Mutating a nanobody against a gammaproteobacterial aldehyde-activating protein

The nanobody covered a surface of the aldehyde-activating protein formed by a short strand, the loop following it and parts of the neighbouring strands and helices. Proline and aromatic rings lay there among acidic and basic side chains.

The target sequence was: MNYSSTCSCGKVAIKISLPKNIEEYEPRACDCDFCMARSLSYLSDSNGQLKVYHSSELEPFKQGSEQASFWQCSSCHDLVVVTCEIDNHTKGAINARMFEKQYNLKPAVSVSPKTLAPEEKLNRWNTVWLKVEFCD

The starting nanobody was: EVQLVESGGGLVQPGGSLRLSCTTSTSDFSKYYLGWYRQAPGKQRELVASIGIGGYANYADSMKGRFTISRDNARNTVFLEMNNLTTEDTAVYYCNAQRRSGSGRLQDYWGQGTQVTVSS

Residues are numbered sequentially along each chain, without an antibody numbering scheme. All structures and effects on binding were computed rather than measured, and may be mistaken. Each round was compared with the reference, the best design up to that point, which was initially the starting nanobody.

The first round introduced Arg100→Met in the binder's CDR3. The arginine hydrogen-bonded to the backbone and side chain of target Ser55 and lay against target Trp71. Upon this mutation, the complex was predicted to form less readily. No reliable pose emerged. Methionine retains a long, flexible chain but cannot donate hydrogen bonds, so the guanidinium group probably mattered.

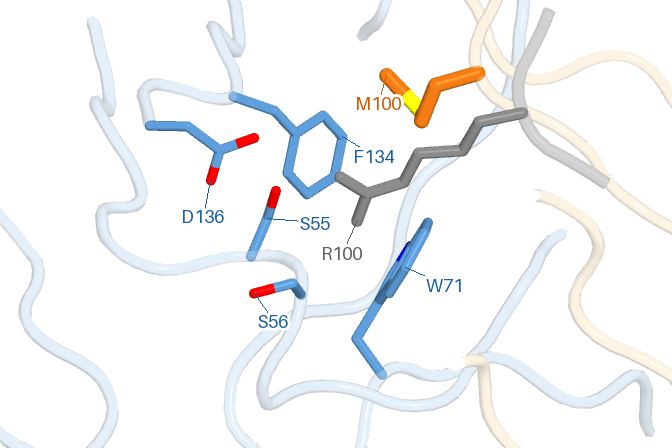
Arg100→Met near target Ser55 and Trp71, with the old side chain in gray, the new one in orange and target residues in blue. Each close-up shows one of several predicted models, with close polar atoms joined by dashes; the description keeps to bonds found in a majority of the models.

Round two tested Gln98→Asn in CDR3, where glutamine rested on target Pro60 and hydrogen-bonded to target Ser69. In this binder, the mutation reduced predicted binding. Its placement on the target became uncertain. Asparagine offers the same amide on a shorter chain, which may not have reached the surface.

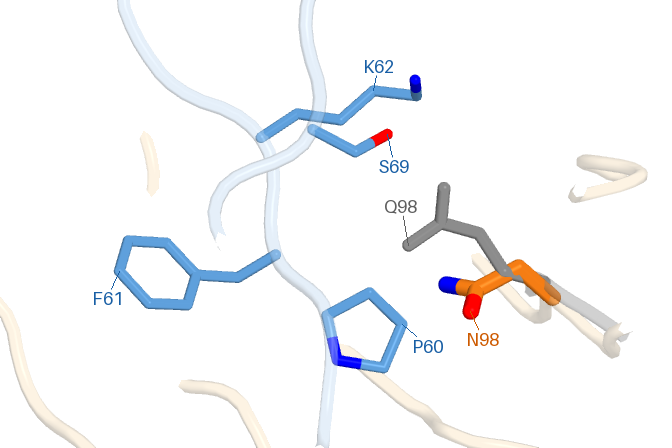
Gln98→Asn with target Pro60, Phe61, Lys62 and Ser69.

Round three made Leu106→Val, at a CDR3 residue that lay against target Pro60 and Trp71. The variant was predicted to bind less tightly than the reference. It had no well-defined pose, and the smaller valine plausibly left a gap beside the two rings.

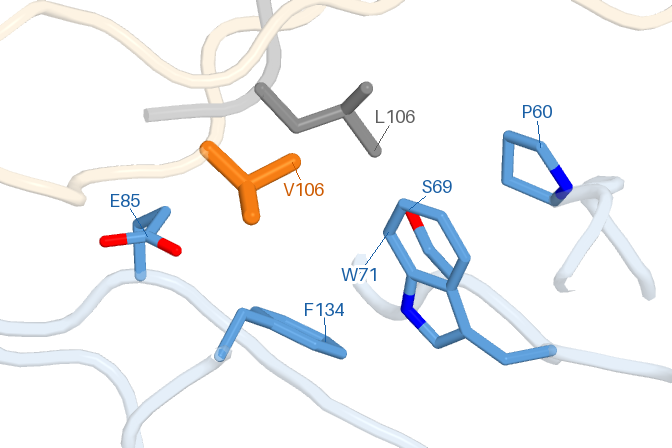
Leu106→Val with target Pro60, Trp71 and nearby residues.

Round four turned to CDR1 with Tyr33→Thr, replacing a ring that covered target Glu59 and Pro60. The mutation made predicted binding weaker. The complex could not be modelled with confidence. Threonine keeps a hydroxyl but lacks the broad, flat face that probably suited the proline.

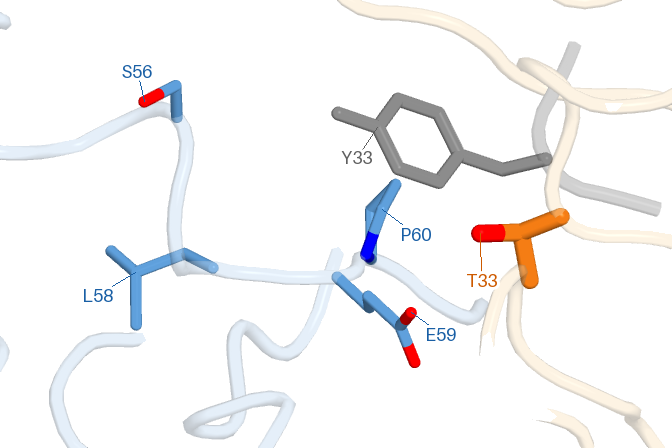
Tyr33→Thr with target Ser56, Leu58, Glu59 and Pro60.

In round five, Asp108→Asn altered a CDR3 residue that lay against target Lys62 and formed a salt bridge with it. The model suggested that this hindered recognition of the target. No dependable pose was obtained. Because the two side chains are nearly the same size, loss of the negative charge was the likely cause.

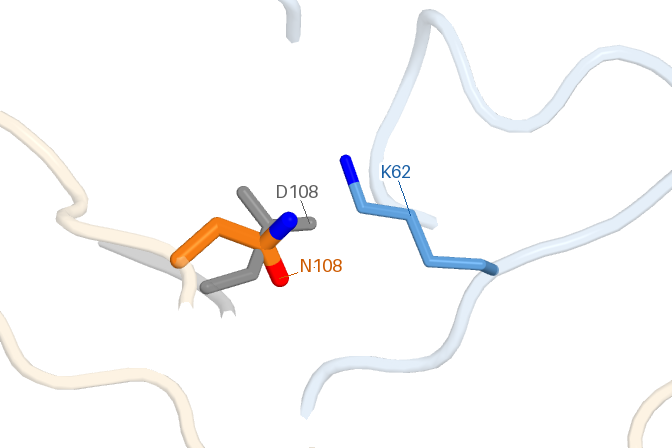
Asp108→Asn beside target Lys62.

Round six introduced Gly52→Ser in CDR2, where the glycine only grazed target Glu59. With serine there, the complex was expected to form less readily. The binding geometry was unresolved. There may have been little room for a side chain, or the loop may have needed the backbone freedom of glycine.

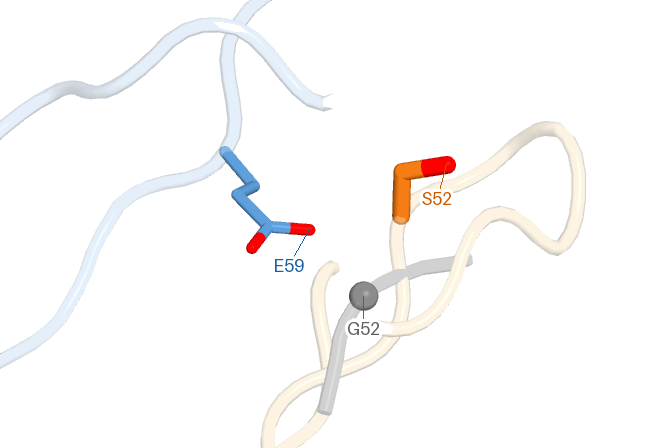
Gly52→Ser beside target Glu59.

Round seven returned to the ring covering target Glu59 and Pro60, with Tyr33→His. In this binder, the mutation did not appreciably alter predicted binding, and it was not carried forward. Histidine rested on the same two residues. Taken with the threonine result, this suggested that a flat ring mattered more than tyrosine itself.

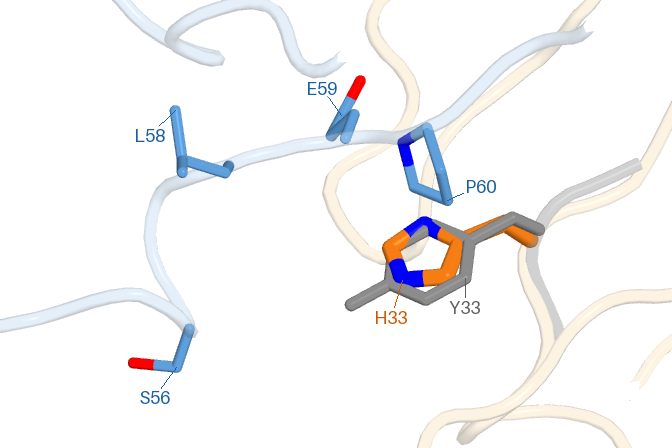
Tyr33→His with target Ser56, Leu58, Glu59 and Pro60.

Round eight tested Leu106→Ile at the contact with target Pro60 and Trp71. This variant was computed to bind less tightly than the reference. Its pose was uncertain. Isoleucine matches leucine in size but, like valine, branches next to the backbone, so shape appeared to count as well as hydrophobicity.

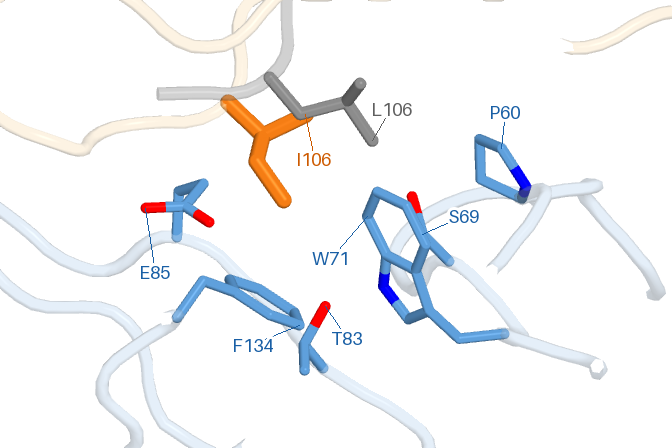
Leu106→Ile with target Pro60, Trp71 and surrounding residues.

Round nine replaced the same leucine, still against target Pro60 and Trp71, through Leu106→Glu. The mutation made predicted binding much weaker. No credible pose remained. A carboxylate is costly to bury against nonpolar rings, and nearby target Glu85 may also have repelled it.

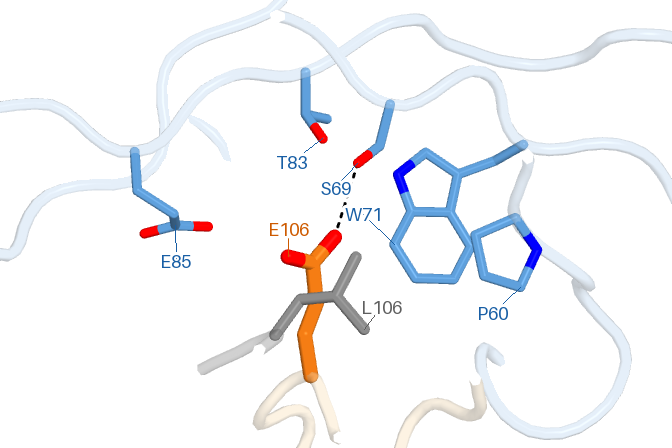
Leu106→Glu with target Pro60, Trp71, Glu85 and their neighbours.

Round ten made Gly52→Asp, at the binder's glancing contact with target Glu59. The model suggested that this severely hindered recognition. The nanobody could not be placed reliably. The penalty exceeded that of serine, as would be expected if a larger side chain crowded the site and also set one negative charge beside another.

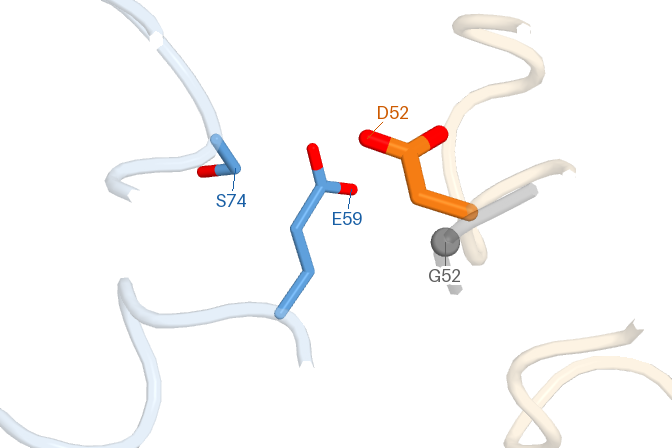
Gly52→Asp with target Glu59 and Ser74.

Round eleven examined Tyr56→Asn in CDR2, where tyrosine leaned on target His77. Upon this mutation, the complex was predicted to form about as readily, and the reference was unchanged. Asparagine lay against target Ser74 instead, while binder Arg105 gained contact with target Glu85 and the backbone of binder Leu106 hydrogen-bonded to that glutamate. Either the ring contributed little or these new contacts offset its loss.

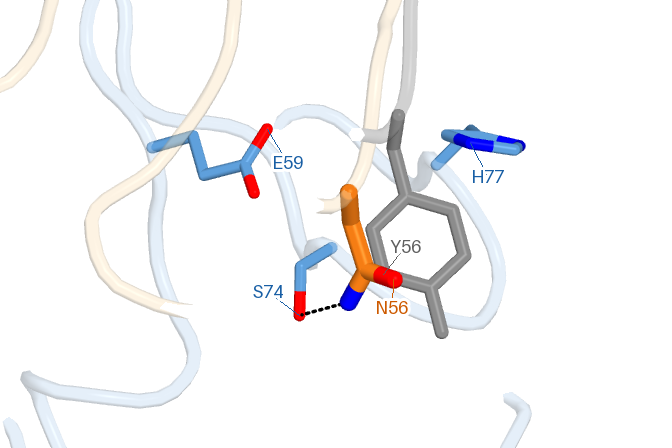
Tyr56→Asn with target Glu59, Ser74 and His77.

Round twelve introduced Ser103→Gly at a CDR3 position with no lasting contact with the target. In this binder, the mutation boosted predicted binding, and the variant became the reference. Glycine only brushed target Phe134, too little to explain the gain. Elsewhere, the backbone of binder Leu47 hydrogen-bonded to target Gln63, and binder Arg105 settled against target Glu85. Glycine may have allowed the loop a more favourable turn.

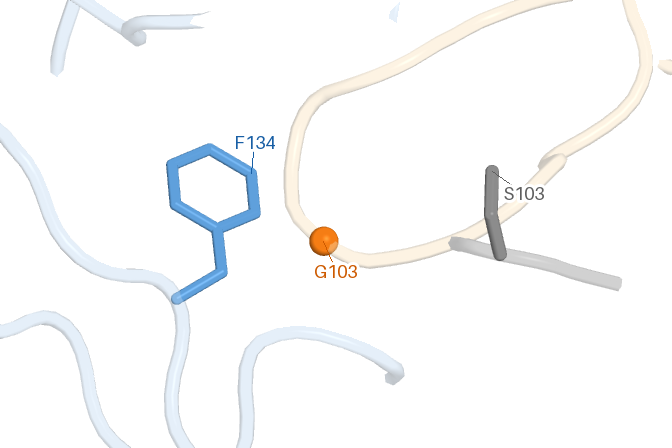
Ser103→Gly near target Phe134, with the old binder superimposed on the new pose.

Round thirteen added Gly54→Ser in CDR2, where the glycine had no persistent target contact. The variant was predicted to bind more tightly than the reference and replaced it, carrying both Gly103 and Ser54. The serine hydrogen-bonded to target Glu59 through its backbone and its side chain, a pairing of donors with an acidic residue that probably accounted for the gain.

The surrounding contacts also shifted. Binder Tyr56 met target Gln72, and binder Asn58 met target Phe61. Binder Leu47 left Phe61 to rest on target Gln63, though it lost its hydrogen bond there, and binder Asp108 no longer pressed against target Lys62.

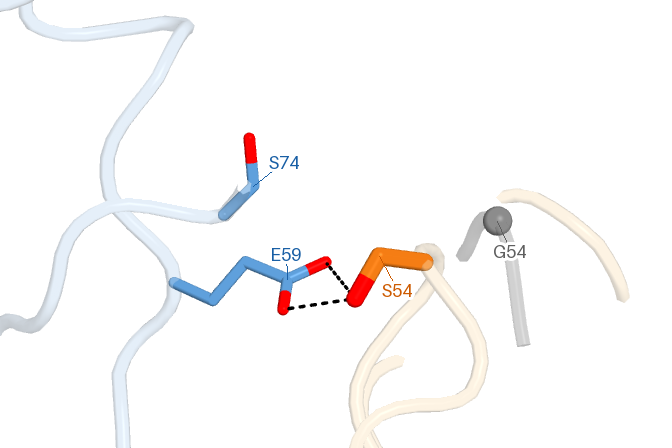
Gly54→Ser with target Glu59 and Ser74.

Round fourteen repeated Tyr33→Thr in this new background, again removing the ring over target Glu59 and Pro60. The mutation made predicted binding much weaker. Threonine scarcely reached either residue. Binder Arg100 gained a hydrogen bond to target Ser55 but lost one to the backbone of target Leu58, and binder Trp110 lost contact with target Lys62. The result supported the inference that this position needed a ring.

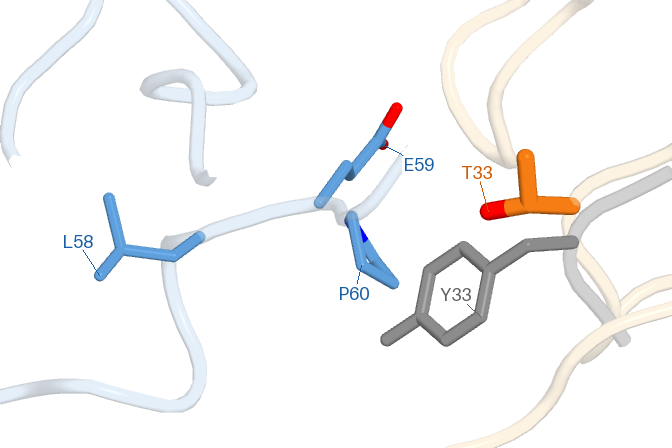
Tyr33→Thr with target Leu58, Glu59 and Pro60.

Round fifteen tested Arg100→Ser. The arginine now hydrogen-bonded to the backbone of target Ser55 and Leu58 while lying against target Trp71. The model suggested that the mutation greatly hindered recognition. No trustworthy pose was found. Methionine had offered length without hydrogen-bond donors, and serine offered a donor without length, so the site probably required both.

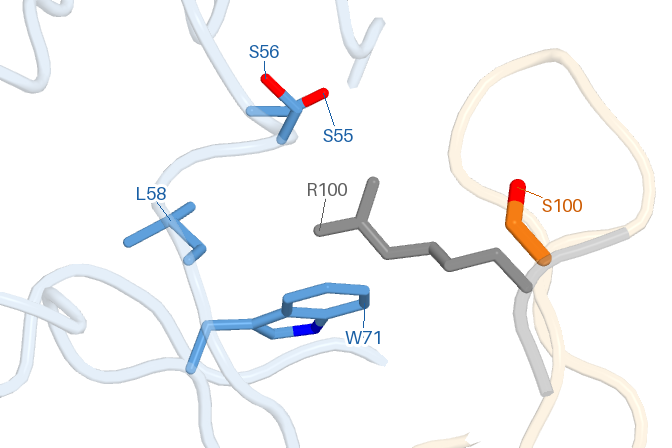
Arg100→Ser with target Ser55, Ser56, Leu58 and Trp71.

Round sixteen made Gln98→Leu, at a CDR3 position that by then rested on target Lys62 and no longer hydrogen-bonded to target Ser69. Upon this mutation, the complex was predicted to form more readily, and the variant became the reference. Leucine lay against both target Phe61 and Lys62. Binder Arg45 lost its salt bridge with target Glu66, and binder Trp110 lost contact with Glu66 and Lys62. A nonpolar side chain probably suited the phenyl ring and the hydrocarbon stem of the lysine better than an amide did. Asparagine, tried in the starting background, had been similar in size but polar.

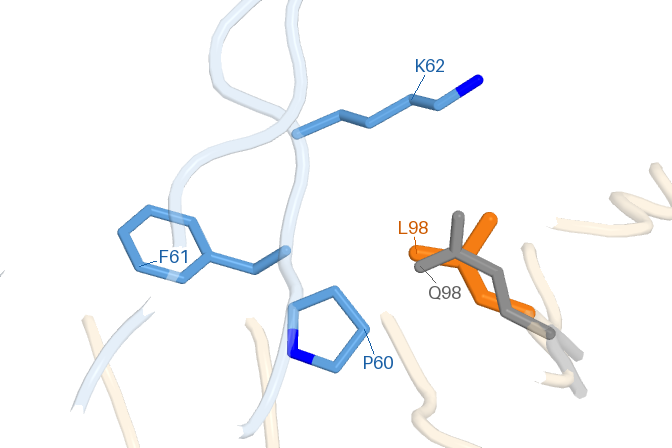
Gln98→Leu with target Pro60, Phe61 and Lys62.

This variant, combining Ser103→Gly, Gly54→Ser and Gln98→Leu, was the best design overall. Its interface was modelled with confidence, and it was predicted to bind far better than the starting nanobody.

Its sequence was: EVQLVESGGGLVQPGGSLRLSCTTSTSDFSKYYLGWYRQAPGKQRELVASIGISGYANYADSMKGRFTISRDNARNTVFLEMNNLTTEDTAVYYCNALRRSGGGRLQDYWGQGTQVTVSS

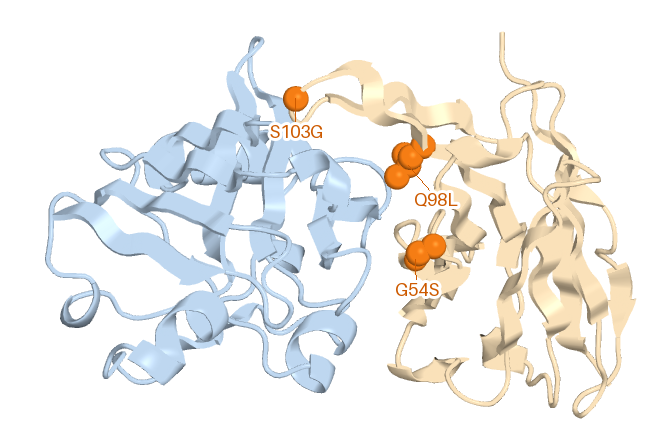
The final complex, with the target in pale blue, the binder in pale orange and the side chains that differ from the start as orange spheres.

Taken together, the predictions favoured a binder that gripped the target strand from Leu58 to Phe61, the adjoining Lys62 and the nearby Trp71. The nonpolar part of this surface was best served by a flat ring at binder position 33 over Pro60, leucine at 106 against Pro60 and Trp71, and leucine at 98 against Phe61 and Lys62. The polar part was best served by arginine at binder position 100 reaching the backbone of target Ser55 and Leu58, serine at 54 bonding to target Glu59, and aspartate at 108 pairing with target Lys62. Glycine was preferred at binder positions 52 and 103, whereas position 56 accepted either tyrosine or asparagine.

The predictions disfavoured removing the ring at binder position 33, shortening the amide at 98, giving up arginine at 100 or the charge at 108, and branching next to the backbone at 106. Acidic side chains at 52 and 106, each near a target glutamate, were among the changes most clearly to be avoided.